Scientist: The target is a peptidase M23 domain-containing protein from Campylobacterales.

Target sequence: MAPLEDFVVKRKFGNYIDPIYKIKIFNESVILSSNVPNAKVQNVLDGKVIYAKDTAVLEKVVIVENSYGIHTIYAHLSKIAPTIKVGEKIRKGYVIGRVEQDLTFEVTQKNYHIDPLELITVK

Starting nanobody, numbered sequentially: EVQLVESGGGVVQPGGSLRLSCAASGSISNAARMAWYRQAPGKQRELVALIGFLGFIYSADSVKGRFTISRVNAKDTVYLQMNSLRPEDTALYYCYMRRSRSGTFKNYWGQGTLVTVSS

Modelled complex:
């Protein structure tokens, strides 16, 4: 399952050669760009909401604690859904919030960043 | 504009330890990530470890279990604890910061600190 219904991968996880500086830059997240405006963002794995805040760096962020030491992080949200409460268990498909166009999506296991595309289906 | 100054490099024998420090001239509280890269002679600059805004980390496989990145926002400083050093770890080590503002990023690099691992 993917966190957006209709999207392209705008930025992949891992090393890129920066076209301006010609050096390897590491991306610890993916950017998924919605093909529709103000898209719903949905939870990709059953888990518990452990974080839901507006931040200076990542804008609105929701973190879901999943099984096997996995965390899923939904960042740069334009809105967090009013039904999202820290401590609540939510199922796969549950609406987390919205993005204007781009979702920053991170996945960690045991606090280490891993490639989010290993967790979701990309068309 | 933020400046990054690395320190703590030096010459050490195999199996030894070093702690690198990176002092920023401005606040790192707004940094989307802080990282250490290294460049050995004749090689491309490569990521060693990073720590993100939320405190999650990534380490290159070659250093996993031996090197630990940390950040102390109150001191505007990032550290790299390097243990069990090997000759292959000999390189110029660079501090890196990416600051994020609403869909844009600015990258900052230090000038590097030399680590030499030799007997």
């Amino acid at each position: 399952m993917a966190p957006l219904e209709d999207f392209v991968v705008k930025r992949k996880f891992g090393n890129y050669i920066d076209p301006i500086y010609k050096i390897k830059i590491f991306n610890e997240s993916v950017i998924l760009s919605s093909n529709v405006p103000n898209a719903k963002v949905q939870n990709v794995l059953d888990g518990k909401v452990i974080y839901a805040k507006d931040t200076a760096v990542l804008e609105k962020v929701v973190i879901v604690e999943n099984s096997y030491g996995i965390h899923t992080i939904y960042a740069h949200l334009s809105k967090i859904a009013p039904t999202i409460k820290v401590g609540e268990k939510i199922r796969k498909g549950y609406v987390i919030g919205r993005v204007e166009q781009d979702l920053t999506f991170e996945v960690t296991q045991k606090n280490y960043h891993i490639d989010p595309l290993e967790l979701i289906t990309v068309k | 504009e933020v400046q990054l100054v690395e320190s703590g490099g030096g010459v050490v024998q195999p199996g030894g330890s070093l702690r690198l420090s990176c002092a920023a001239s401005g606040s790192i509280s707004n940094a989307a990530r802080m990282a250490w890269y290294r460049q050995a002679p004749g090689k491309q600059r490569e990521l060693v470890a990073l720590i993100g805004f939320l405190g999650f980390i990534y380490s290159a496989d070659s250093v996993k279990g031996r090197f630990t990145i940390s950040r102390v926002n109150a001191k505007d400083t990032v550290y790299l604890q390097m243990n069990s050093l090997r000759p292959e770890d000999t390189a110029l080590y660079y501090c890196y910061m990416r600051r994020s503002r609403s869909g844009t990023f600015k990258n900052y690099w230090g000038q590097g600190t030399l680590v030499t691992v030799s007997s």

All structures and outcomes here come from computational predictions of the interface, not from measurements.

The first trial makes G52S in the binder's CDR2 and K106R in CDR3. Neither original residue holds a steady target contact. What happens?

Colleague: The variant is a poorer predicted binder, so the starting design remains the current lead. No reliable pose emerges, leaving the cause unclear.

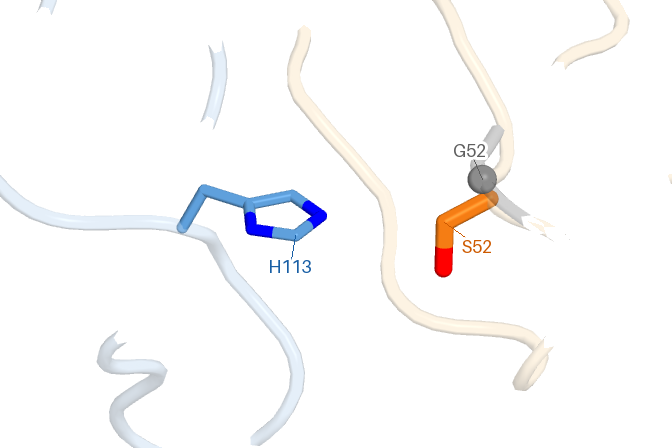
G52S near target His113, with the old side chain gray, the new one orange and target residues blue. Each close-up shows one of several predicted models, with close polar atoms joined by dashes; only those that persist from model to model count as bonds in the text.

Scientist: Next come R33K, G52S and L54F. In CDR1, Arg33 hydrogen-bonds to the target's Phe26 backbone and forms a salt bridge with its Glu28. In CDR2, Gly52 has no steady partner, and Leu54 rests on target Leu58.

Colleague: This is a better predicted binder and becomes the current lead. Lys33 keeps both interactions and also packs against Glu28, while Ser52 grazes target His113. Phe54 reaches target Tyr51, Leu58, Val61 and Ile63. The larger ring plausibly fills this hydrophobic patch better, though its contribution isn't isolated.

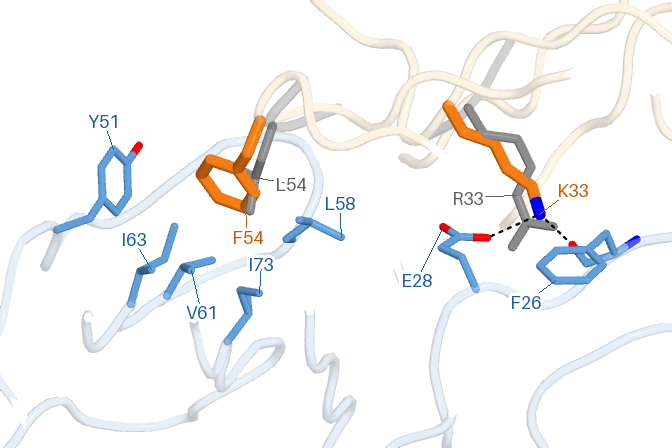
L54F and R33K with target Phe26, Glu28, Tyr51, Leu58, Val61 and Ile63.

Scientist: What about K33S and F54N, at the lysine pairing with target Glu28 and the ring on that patch?

Colleague: They give a far poorer predicted binder, with no dependable pose. Serine cannot form a salt bridge, and polar asparagine is ill suited to a greasy surface; either could matter.

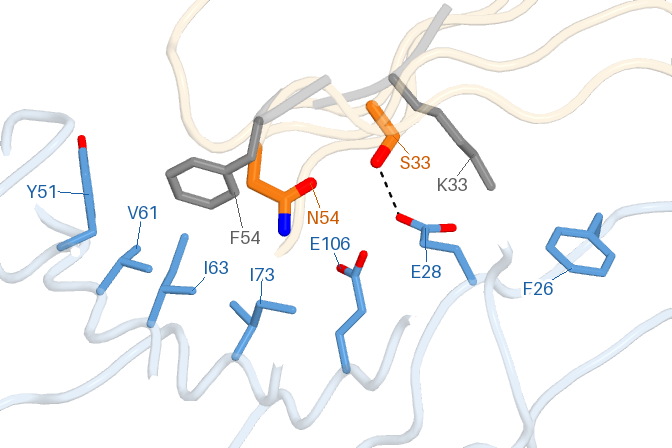
F54N and K33S with target Phe26, Glu28, Tyr51, Val61 and Ile63.

Scientist: Now N30Y, L50M and F56T. Asn30 in CDR1 grazes target Val57. In CDR2, Leu50 contacts target Phe26 and Glu28, and Phe56 lies against target His71, Ile73, Thr108, Asn111 and His113.

Colleague: Again the result is a far poorer predicted binder that cannot be placed confidently. Losing Phe56's broad packing is a plausible cause, but the other replacements may contribute.

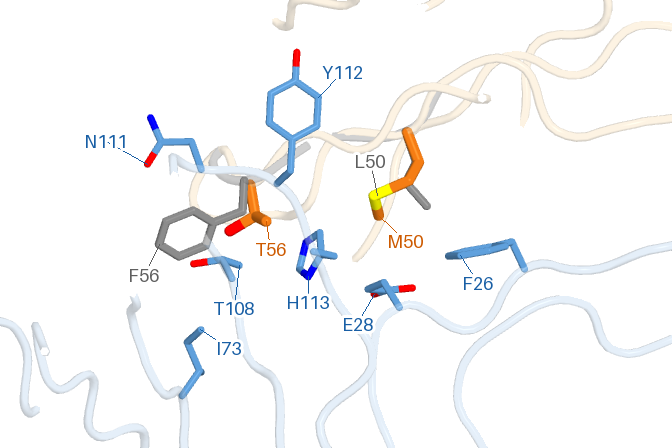
F56T and L50M, laid onto the earlier design's pose, with target Phe26, Glu28, Ile73, Thr108 and His113.

Scientist: How about F53M, Y96G and F105W? Phe53 in CDR2 covers target Val57 and Leu58. In CDR3, Tyr96 brushes target Ile25, and Phe105 brushes target His76.

Colleague: Predicted binding is about the same, and the current lead stays. Met53 packs against target Thr55 and Leu58, Gly96 has no steady contact, and Trp105 just reaches target Arg11. Methionine probably offers comparable hydrophobic cover, and the CDR3 contacts were marginal anyway.

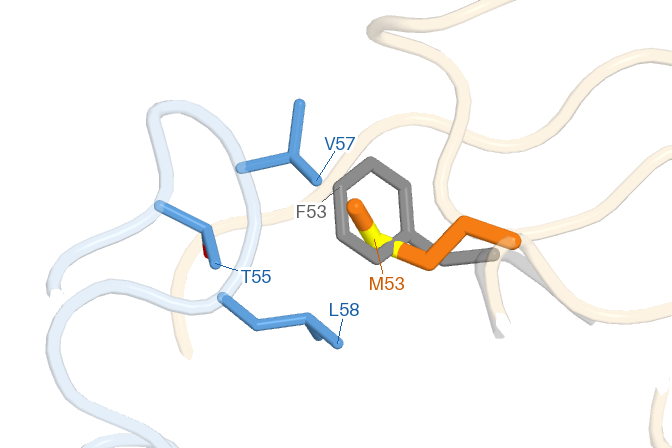
F53M with target Thr55, Val57 and Leu58.

Scientist: Then R98Q and S102G, both in CDR3. Arg98 sits near the target's Arg11, and Ser102 has no regular partner.

Colleague: The pair yields a better predicted binder, which takes over as the current lead. Neither new residue contacts the target steadily, but binder Ser52 now packs against and hydrogen-bonds to target His113. Neutral glutamine may help by removing repulsion between positive charges, although the glycine could also play a part.

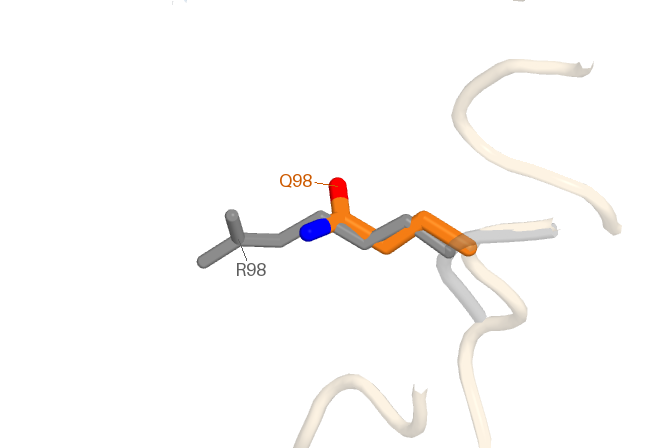
R98Q, with no target residue close enough to be drawn.

Scientist: Consider F54L, Y58R and K106R. Phe54 occupies the hydrophobic patch, Tyr58 in CDR2 contacts target Phe13, Phe26 and His113, and Lys106 has no steady contact.

Colleague: That makes a far poorer predicted binder, without a credible pose. Leucine would give up the ring's reach, and arginine at 58 would put a charge on a largely nonpolar surface. Both explanations are inferences.

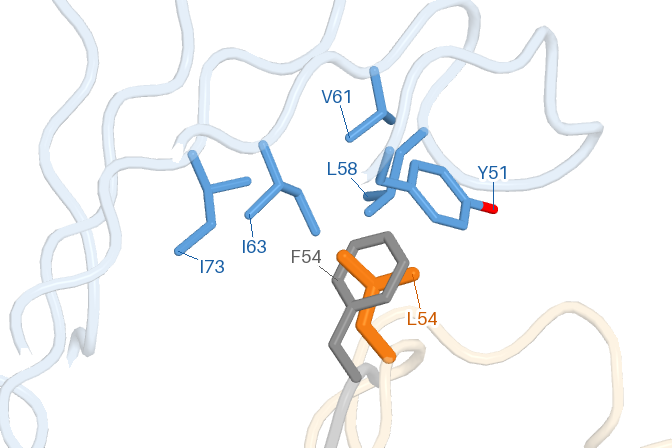
F54L with target Tyr51, Leu58, Val61, Ile63 and Ile73.

Scientist: Next are K33Y, I57M and S100F. Lys33 engages target Phe26 and Glu28. Ile57 in CDR2 forms backbone-to-backbone hydrogen bonds with target Asn111 and His113 and packs against target Tyr112. Ser100 in CDR3 touches target Val57.

Colleague: The variant is a poorer predicted binder. Met57 preserves the isoleucine's contacts, and Phe100 meets target His76 instead of Val57. Tyr33 keeps the hydrogen bond and packing but cannot make the salt bridge, a likely cost. Binder Ser52 also loses target His113, and binder Phe53 loses target Leu58.

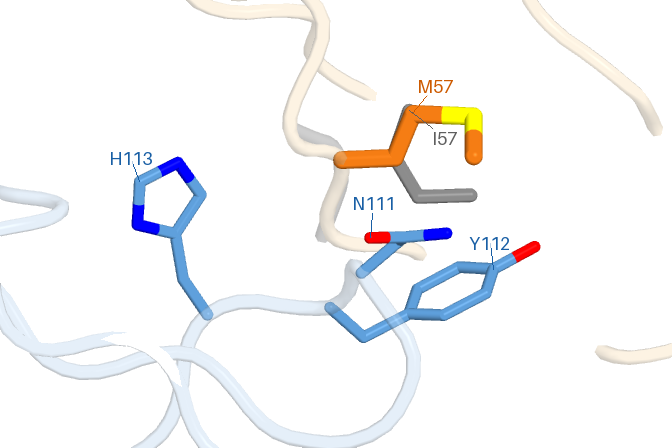
I57M with target Asn111, Tyr112 and His113.

Scientist: And S52G with F105Y? Ser52 hydrogen-bonds to target His113, while Phe105 skims target Val57 and His76.

Colleague: It is neither a better nor a poorer predicted binder, so the current lead stands. Gly52 only grazes His113, and Tyr105 has no steady contact. However, binder Phe56 gains a backbone hydrogen bond to His113, and binder Lys64 meets target Tyr112, perhaps compensating.

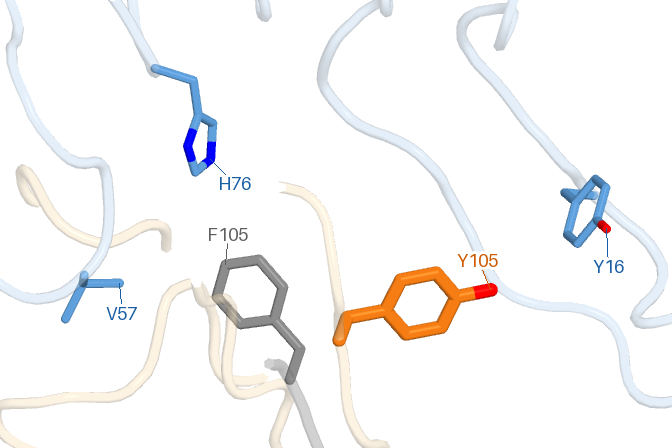
F105Y with target Tyr16, Val57 and His76.

Scientist: Now F53Y and S59T in CDR2. Phe53 rests on target Val57 and Leu58, and Ser59 lightly touches target Tyr112.

Colleague: Here we get a better predicted binder, and both replacements carry forward. Tyr53 keeps the ring's contacts and adds target Thr55, while Thr59 still only brushes Tyr112. Wider coverage of that target loop seems the likelier reason.

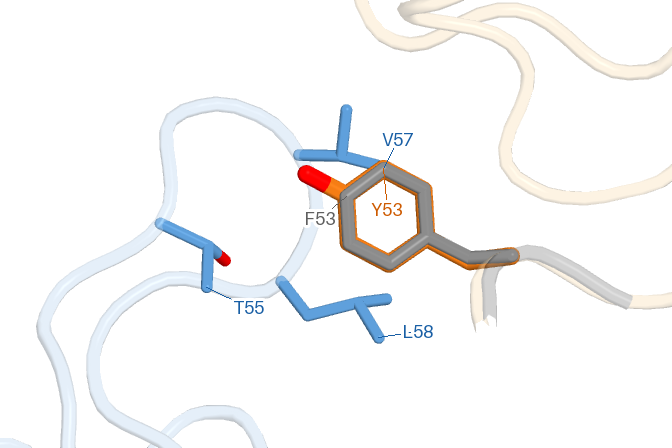
F53Y with target Thr55, Val57 and Leu58.

Scientist: What of A32M and S52N? Ala32 in CDR1 grazes target Val57, and Ser52 packs against and hydrogen-bonds to target His113.

Colleague: The outcome is a far poorer predicted binder. Met32 packs against target Leu58, and Asn52 hydrogen-bonds to target Glu106 and His113, while binder Phe105 loses target His76. The contacts don't explain so large a drop, though the bigger side chains may crowd the interface.

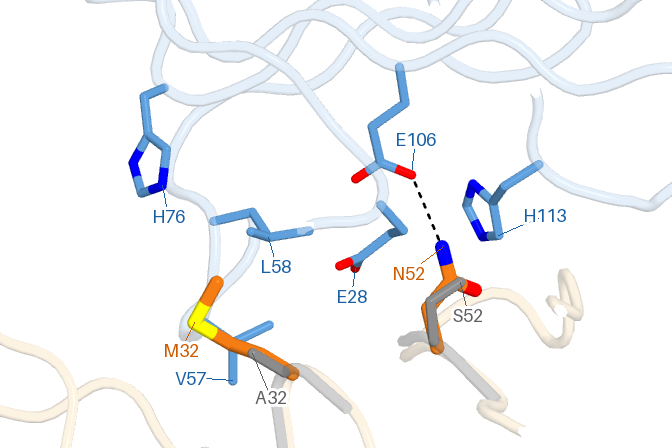
S52N and A32M with target Val57, Leu58, Glu106 and His113.

Scientist: Then S52T and Y58W, changing the serine at target His113 and the tyrosine against target Phe13, Phe26 and His113.

Colleague: This too is a far poorer predicted binder, and its pose is uncertain. Both replacements add bulk beside His113, where room may be limited.

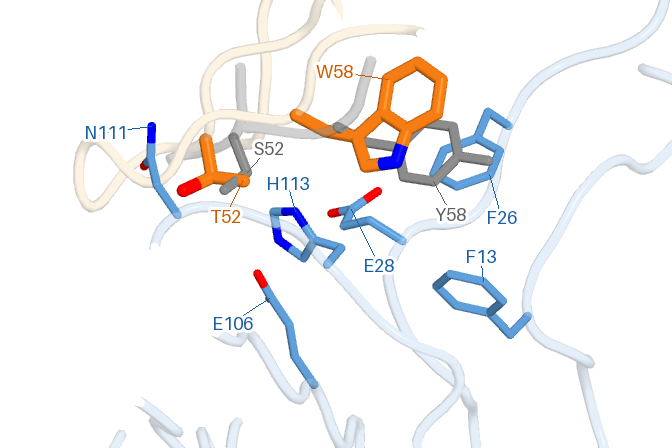
Y58W and S52T with target Phe13, Phe26, Glu106 and His113.

Scientist: Suppose Y58W comes with F56L. Tyr58 has those same neighbors, and Phe56 spans target His71, Ile73, Thr108, Asn111 and His113.

Colleague: A far poorer predicted binder results, again with no trustworthy pose. Tryptophan is common to both trials, which casts suspicion on it, but leucine may also underfill the space at 56.

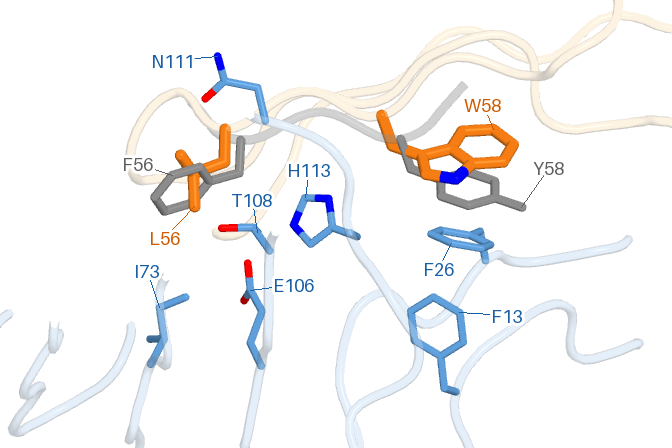
F56L and Y58W with target Phe13, Phe26, Ile73, Thr108 and His113.

Scientist: How do F56T and I57Y fare? Phe56 makes that broad contact, and Ile57 pairs with the target backbone beside Tyr112.

Colleague: They make a poorer predicted binder. Tyr57 retains the isoleucine's contacts. Thr56 keeps target Thr108, Asn111 and His113, hydrogen-bonding to the histidine, but no longer reaches His71 or Ile73. Binder Ser52 loses His113 too. The new hydrogen bond apparently cannot make up for the losses.

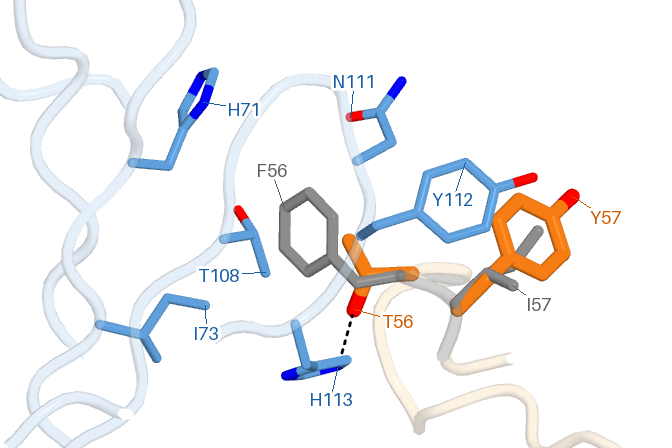
F56T and I57Y with target His71, Ile73, Thr108, Asn111, Tyr112 and His113.

Scientist: And I57F with Y58V? Ile57 bonds to the backbone of target Asn111 and His113 and touches Tyr112. Tyr58 contacts target Phe13, Phe26 and His113.

Colleague: This combination is a better predicted binder and becomes the current lead. Phe57 keeps the backbone bonds and lies against Tyr112. Val58 retains Phe26 and His113 but gives up Phe13. Aromatic packing at 57 or relief of crowding at 58 might help, though the contacts alone don't explain the gain.

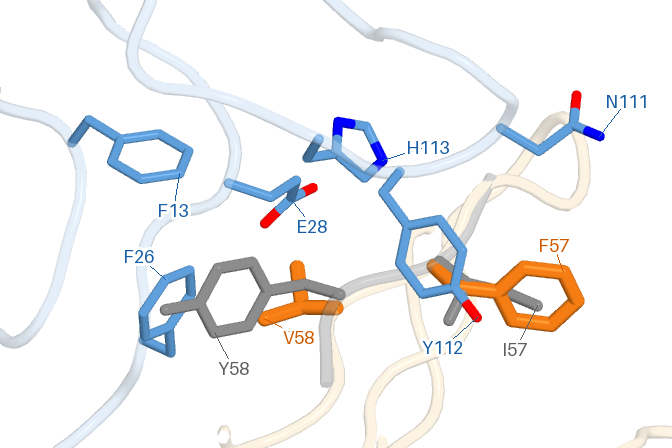
I57F and Y58V with target Phe13, Phe26, Asn111, Tyr112 and His113.

Scientist: Which design is best overall?

Colleague: That last one, a far better predicted binder than the start, with a confidently modelled interface. It carries R33K, G52S, F53Y, L54F, I57F, Y58V, S59T, R98Q and S102G.

Its sequence is: EVQLVESGGGVVQPGGSLRLSCAASGSISNAAKMAWYRQAPGKQRELVALISYFGFFVTADSVKGRFTISRVNAKDTVYLQMNSLRPEDTALYYCYMQRSRGGTFKNYWGQGTLVTVSS

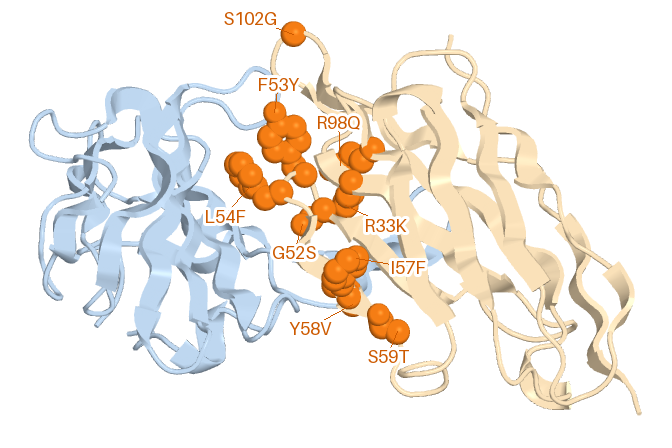
The final complex, with the target pale blue, the binder pale orange and side chains that differ from the start as orange spheres.

Scientist: So what does this target want from a binder?

Colleague: The predictions favor an interface carried mainly by CDR2, with aromatic rings at binder positions 53, 54 and 56. These cover, respectively, the target's Thr55 to Leu58 loop, its Tyr51, Val61 and Ile63 patch, and the surface around its Ile73 and His113. Position 57 pairs through its backbone, with phenylalanine against target Tyr112 and a compact valine following at 58. Position 52 suits serine or glycine, and 33 a positive side chain facing target Glu28. Binder framework residues Tyr37, Leu47 and Trp109 support the interface along target Ile23 to Phe26.

The predictions tend to disfavor smaller side chains at 54 or 56, anything larger than serine at 52, tryptophan or arginine at 58, and positive charge near target Arg11. Because replacements always come in groups, each preference remains an inference.